The target is Type II secretion system protein N from Rhodanobacter sp. 115: MGARVQGIWPMQLDADAQWQNVSVDENGRRVTLGNFHLHAQGNGGVIQLELGDDGTGPLQAAGHASLSPLSWRYTLVLKPRTNDPALRQWLAGFGKLAPDGSLQLHGSGGLARLTSRMEQ

The starting design is a minibinder of 69 residues: NHFTFIINQPGPIKPENAEEIAEEIAEQIVEQAEEQADEEHAEEGLMAAYTIAMARYFIIRILVAPRRN

Structure prediction before any mutation:
Amino acid sequence: MGARVQGIWPMQLDADAQWQNVSVDENGRRVTLGNFHLHAQGNGGVIQLELGDDGTGPLQAAGHASLSPLSWRYTLVLKPRTNDPALRQWLAGFGKLAPDGSLQLHGSGGLARLTSRMEQ
Amino acid sequence: NHFTFIINQPGPIKPENAEEIAEEIAEQIVEQAEEQADEEHAEEGLMAAYTIAMARYFIIRILVAPRRN
Repeated sequence: MGARVQGIWPMQLDADAQWQNVSVDENGRRVTLGNFHLHAQGNGGVIQLELGDDGTGPLQAAGHASLSPLSWRYTLVLKPRTNDPALRQWLAGFGKLAPDGSLQLHGSGGLARLTSRMEQ
Repeated sequence: NHFTFIINQPGPIKPENAEEIAEEIAEQIVEQAEEQADEEHAEEGLMAAYTIAMARYFIIRILVAPRRN
């Protein structure tokens, strides 16, 4: 039983978001990533997230995440649609690119350490 | 009921401004939830806004993760 629940965790949810004109700053240079769509669906205390691009931008993206009060995990595949060296340099900062220029990312975390720390 | 948000990123994300941009995006999301929800659905709107803002913050943290060394 966590004493520090950050608000009410959604039990049921259906939401869509468009995230437009996404860009990052890489050492003073703007690297445009494009437009993305996020779908969030919460049921039974688990939030499923789906991420994709809209097909018009320089970066193709497909991602999925599961979030709960106890844990989180995600996978994300990124692939340039263009031969822009700045975009490839930005992507290469996360890891080794496949021969086609794509990058796979994943991560996970457990909340067991959070729960035990908060109890103290 | 479902909620739809359109978020325009205010500028390029970098490690030094990631929290500021996340806060500005969260403000856009909350404002849109308030516009979409009437009094009967205000709580549902806030929960949708909170979830989308949290997901966006998570994505922003991935995009600016340290890549030095």

The site combines an exposed strand edge with a largely hydrophobic sheet face. The binder's strand pairs with the target backbone from Asp14 to Gln20, and the following loop runs alongside target Val22 to Asp25. The binder's second helix lies across the sheet, meeting target Trp19, Leu49, Trp72 and Tyr74, while its tail reaches the target helix around Trp90. All structures here are computed, and every effect on binding is estimated from those models, not measured.

What happens when Ile6, in the binder's strand, changes to Leu?

Prediction: The mutant comes out level with the starting design, which remains the working design. Ile6 only grazes target Gln18 and Gln20, whereas Leu rests against Gln20. Elsewhere, binder Arg67 loses its hydrogen bond to the backbone of target Trp90. These small shifts bring no clear net effect.

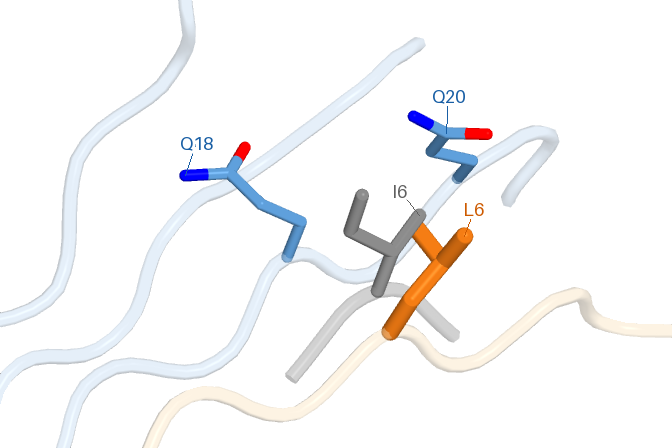
Ile6 to Leu, with the old side chain in gray, the new one in orange, and target Gln18 and Gln20 in blue. Here and below, any dashes link polar atoms that lie close in one sampled model; some don't hold up in repeat predictions, and the text doesn't count them.

How does the binder fare with Pro12 to Leu, in the loop after the strand?

Prediction: It is predicted to bind worse, so Pro12 stays. Leu touches the same target residues, Ser23, Val24, Asp25 and Arg30, but binder Gln9 loses its hydrogen bond to the Ser23 backbone. Proline restricts backbone motion, so the change may alter how this loop sits.

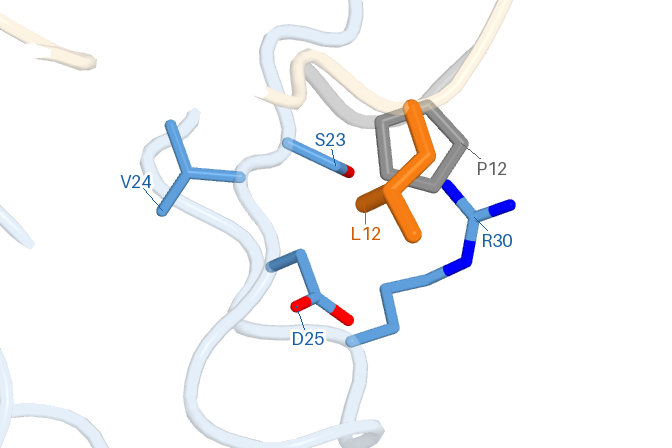
Pro12 to Leu beside target Ser23, Val24, Asp25 and Arg30.

What if Gln9 to Ile in the binder's loop is combined with Arg67 to Lys in its tail?

Prediction: The pair is expected to reduce affinity and is dropped. Ile9 still touches target Trp19, but cannot reproduce glutamine's side-chain hydrogen bonds to that ring and the Ser23 backbone. Binder positions 7 and 9 also lose their backbone pairing with target Gln20. In the tail, Arg67 forms a salt bridge with target Glu26 and a hydrogen bond to the Trp90 backbone, while the shorter Lys merely brushes Gly93 and Phe94. Either change could account for the decline.

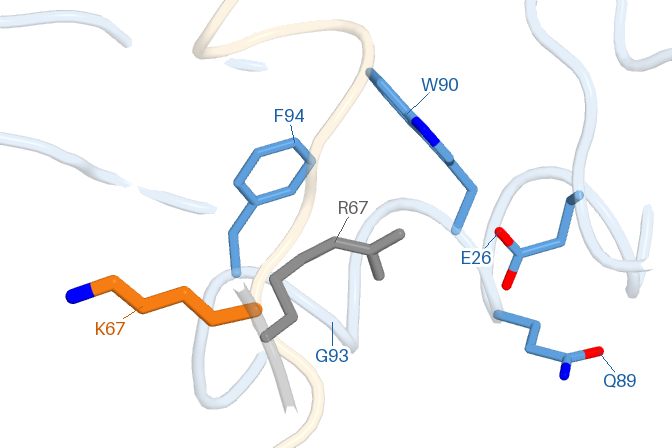
Arg67 to Lys with target Glu26, Gln89, Trp90, Gly93 and Phe94.

What follows from His2 to Lys near the binder's N terminus, together with Pro12 to Val?

Prediction: This mutant comes out ahead in the prediction and becomes the working design. His2 lies against target Asp14, whereas the positively charged Lys forms a salt bridge with Asp16. Val12 keeps contact with target Val24, Asp25 and Arg30 but leaves Ser23, and binder Gln9 loses its bond to that serine. Charge pairing is a plausible benefit, though this mutant cannot separate the two changes.

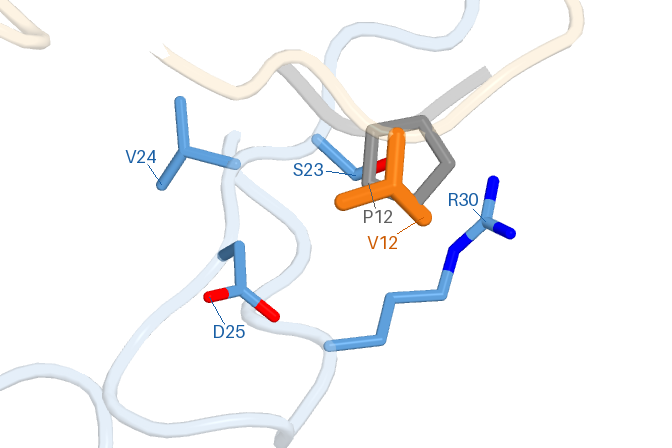
Pro12 to Val next to target Ser23, Val24, Asp25 and Arg30.

Does shortening a side chain in the binder's loop, Gln9 to Asn, make a difference?

Prediction: The mutant is predicted to bind worse, and Gln9 is retained. Asn preserves the hydrogen bond to target Trp19, the backbone pairing with Gln20 and the contact with Val22. Binder Ile13 even gains contact with Trp19, so the contacts do not explain this result.

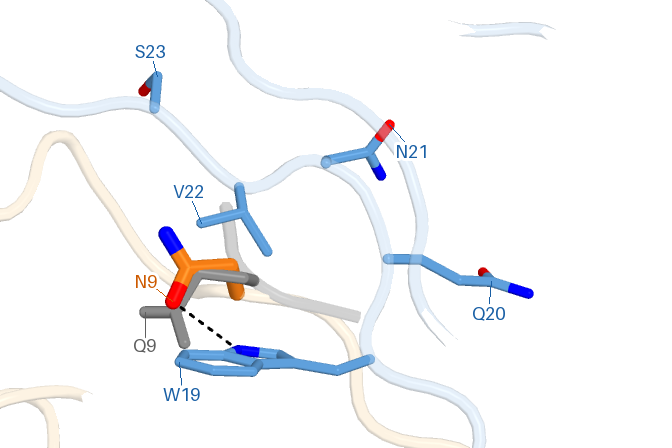
Gln9 to Asn along the target stretch from Trp19 to Ser23.

What is the effect of Arg56 to Ile, in the binder's second helix?

Prediction: The change is expected to enhance affinity and joins the working design. Both side chains lie against target Trp19, but a compact hydrocarbon probably suits this hydrophobic surface better than a long, charged group that needs solvation. Binder Ile13 and Leu63 also gain contact with target Val24, and binder Gln9 with target Asn21.

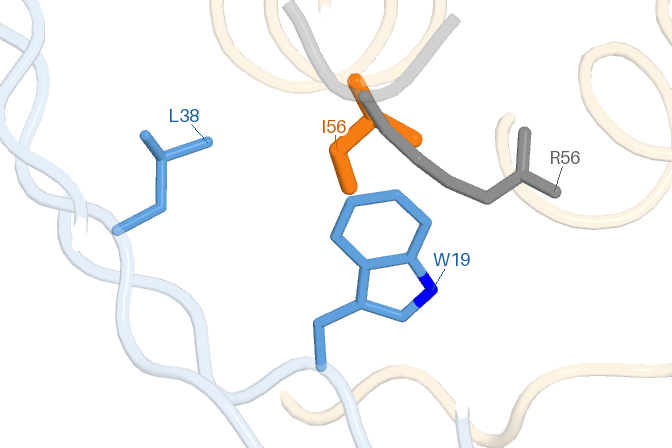
Arg56 to Ile near target Trp19 and Leu38.

How do Phe3 to Tyr in the binder's strand and Ile56 to Pro in its second helix fare together?

Prediction: They come out behind in the prediction, and neither is kept. Tyr3 preserves the backbone bonds to target Asp14 and Asp16. Pro56 still touches target Trp19 and adds Leu38, while binder Ile52 gains target Leu38, His39 and Ala40. Extra contact is evidently no guarantee. Proline lacks the backbone NH that a helix uses for hydrogen bonding, making it the likelier cause, although Tyr3 may contribute.

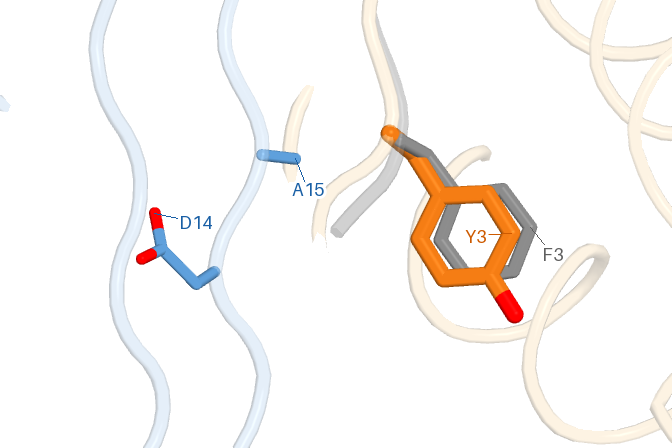
Phe3 to Tyr alongside target Asp14 and Ala15.

What happens when the binder's loop takes both Gln9 to Asn and Val12 to Pro?

Prediction: This mutant is predicted to bind better, and both changes are carried forward. Asn9 keeps glutamine's links to target Trp19, Gln20 and Val22 but leaves Asn21. Pro12 meets the same target residues as Val, and binder Ile52 gains contact with target Leu38. These differences explain little. Asn9 was unfavorable alongside Val12 and Arg56, so its effect may depend on its neighbors, or the restored proline may outweigh its cost.

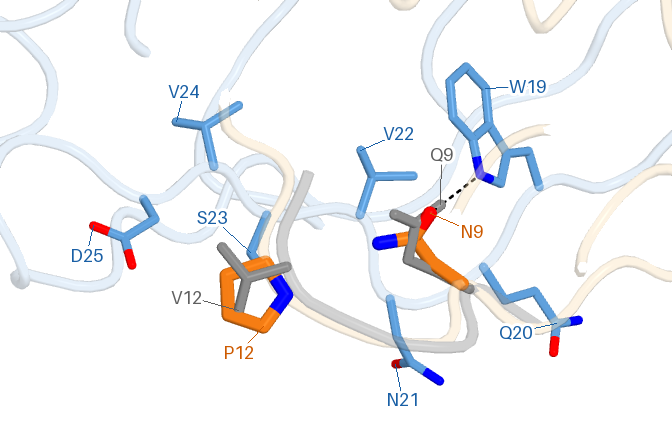
Gln9 to Asn and Val12 to Pro along target Trp19 through Asp25.

What if two binder lysines are replaced, Lys2 to His near the N terminus and Lys14 to Thr in the loop?

Prediction: Expected affinity is about the same, and the working design keeps its lysines. His2 trades the salt bridge with target Asp16 for hydrogen bonds to Asp14 and Asp16. Thr14 still touches target Asp25 but gives up the salt bridge there, and binder Ile52 loses target Leu38. These charge pairs appear dispensable.

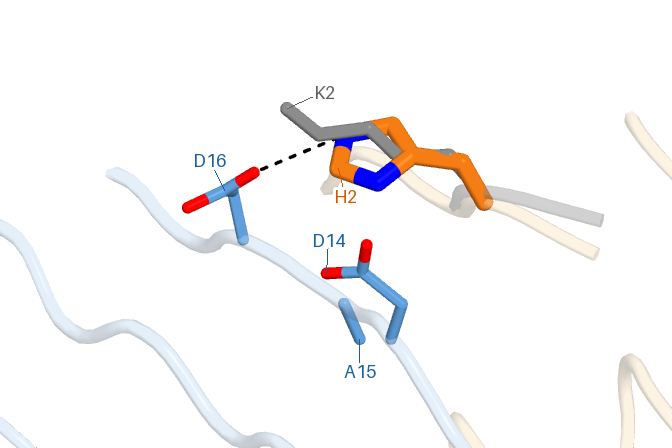
Lys2 to His with target Asp14, Ala15 and Asp16.

And what does the binder's Lys2 to His do alone?

Prediction: It comes out even, so Lys2 stays. His again hydrogen bonds to target Asp14 and Asp16 in place of the salt bridge, and here rests against Ala15 and Asp16. This acidic patch seems to accept either partner, which cautions against crediting Lys2 alone for the earlier gain with Val12.

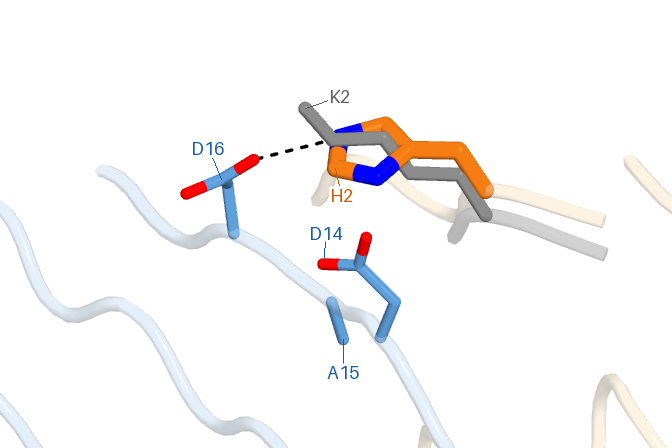
Lys2 to His beside the target strand from Asp14 to Asp16.

How does the binder respond to Ala53 to Ser plus Phe58 to Pro, both in its second helix?

Prediction: It is predicted to bind worse, and the pair is set aside. Neither Ala53 nor Ser53 holds a lasting contact with the target. Phe58 lies against target Trp72 and Tyr74, which Pro does not reach. Binder Met47 and Met54 gain contact with target Trp9, while binder Ile13 and Ile59 lose target Val24 and Leu51, respectively. Such scattered shifts suggest that proline disturbs the helix, though Ser53 cannot be excluded.

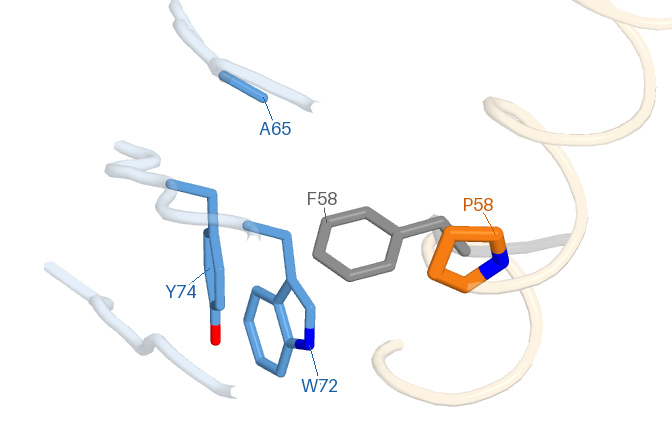
Phe58 to Pro near target Ala65, Trp72 and Tyr74.

What about Phe58 to Tyr at that same binder position?

Prediction: Predicted binding is essentially unchanged, and Phe58 remains. Despite adding only a hydroxyl, Tyr loses the contacts with target Trp72 and Tyr74 and just skims Leu114. Binder Lys2 moves into closer contact with target Asp16. Lost aromatic packing alone therefore seems insufficient to explain the preceding result.

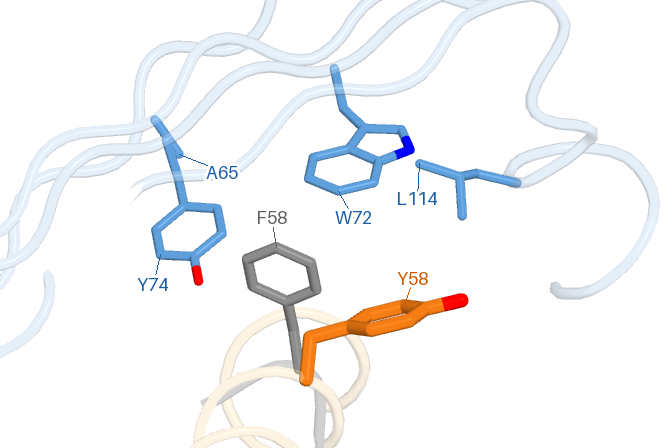
Phe58 to Tyr with target Ala65, Trp72, Tyr74 and Leu114.

What comes of trimming Ile7 to Val in the binder's strand?

Prediction: The mutant ties with the working design and is not adopted. The smaller Val loses contact with target Trp19 but maintains the backbone bonds to Gln18 and Gln20. Elsewhere, binder Met54 gains target Trp9 and binder Ile52 loses target Leu38. Both Ile and Val suit strands, and the pairing may matter more here than side-chain reach.

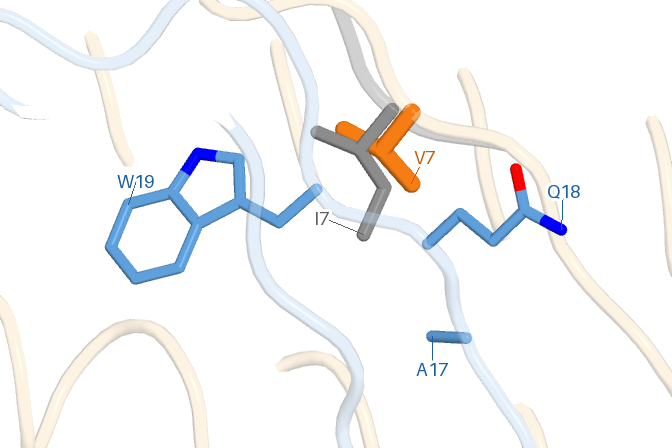
Ile7 to Val next to target Ala17, Gln18 and Trp19.

What if Thr4 to Glu in the binder's strand accompanies Leu63 to Met in its second helix?

Prediction: No clear shift in affinity is expected, so the working design stands. Thr4 lightly touches target Asp16, and Glu puts a like charge beside it. Met63 retains leucine's contact with target Trp90 but loses Val24 and Leu33. Both changes look unfavorable chemically, and the contacts leave their tolerance unexplained.

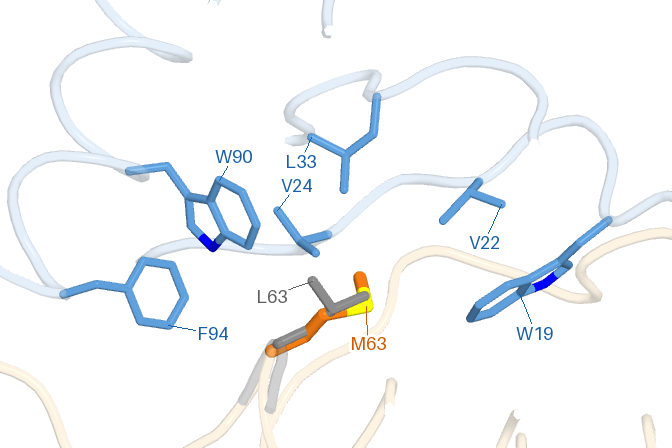
Leu63 to Met among target Trp19, Val22, Val24, Leu33, Trp90 and Phe94.

How do two polar replacements fare, Ile6 to Gln in the binder's strand and Met54 to Gln in its second helix?

Prediction: The mutant is predicted to bind about as well, and neither change is kept. Gln6 settles against target Gln18, which Ile only grazes. Met54 has glancing contact with target Ile47 and Leu67, while Gln54 has no consistent partner. Both positions seem peripheral enough to accept an amide.

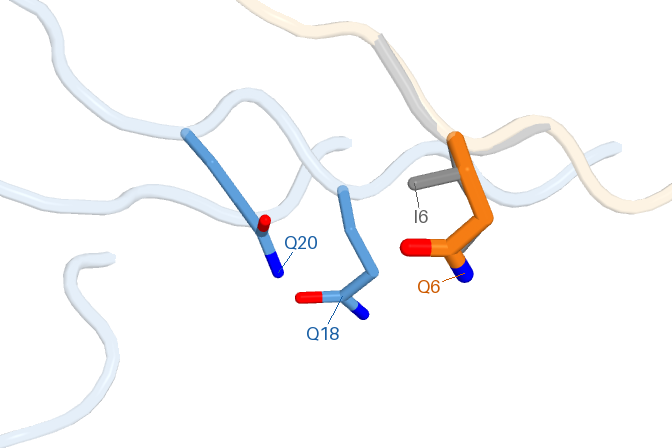
Ile6 to Gln beside target Gln18 and Gln20.

What results from Asn8 to Leu in the binder's strand with Phe58 to Leu in its second helix?

Prediction: The pair comes out level, leaving the working design as it is. Asn8 brushes target Gln20 and Asn21, while Leu8 sits more fully against Gln20. Leu58 gives up target Trp72 and Tyr74 for a faint contact with Leu67, again suggesting that the aromatic packing is optional.

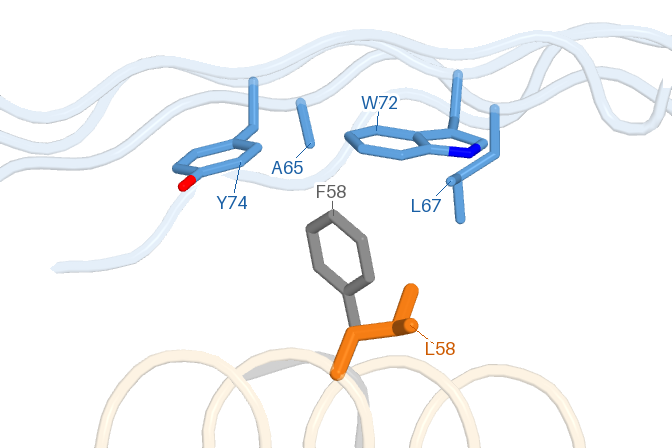
Phe58 to Leu near target Ala65, Leu67, Trp72 and Tyr74.

The best design overall carries His2 to Lys, Gln9 to Asn and Arg56 to Ile, with Pro12 restored. It comes out far ahead of the start in the prediction, and its interface is modelled with confidence.

Its sequence is: NKFTFIINNPGPIKPENAEEIAEEIAEQIVEQAEEQADEEHAEEGLMAAYTIAMAIYFIIRILVAPRRN

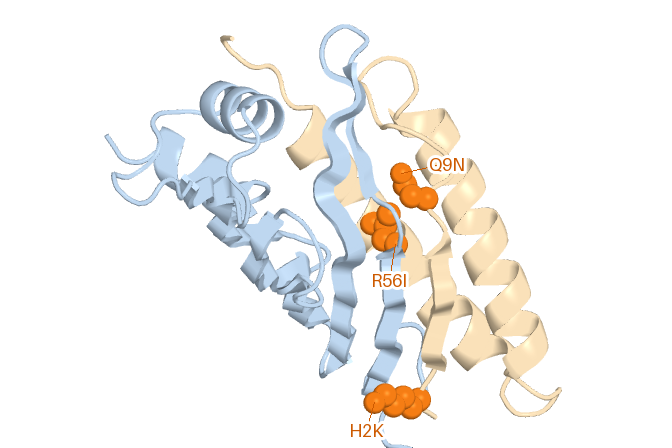
The whole final complex, with the target pale blue, the binder pale orange and the side chains that differ from the start as orange spheres.

Against this target, the predictions favor a binder whose Phe3, Phe5, Ile7 and Asn9 pair through their backbones with target Asp14 to Gln20, with binder Ile13 continuing along target Ser23 and Asp25. Binder position 9 appears to suit an amide that hydrogen bonds to target Trp19, with Asn favored only in combination with Pro12 and Ile56. Position 2 can offer either Lys or His to the target's aspartates.

The predictions also favor a hydrophobic helix face, with binder Ile56, Ile59 and Ile60 around target Trp19. Ile in place of Arg56 is the only gain traced to a single change. Binder Arg67 links target Glu26 to the Trp90 region and seems worth keeping, although its role is never isolated. Binder positions 4, 6, 7, 8, 14, 54 and 63 tolerate the replacements tried, and position 58 accepts Tyr or Leu. The changes to avoid, by these predictions, are Leu at position 12, Ile9 combined with Lys67, and probably proline within the second helix.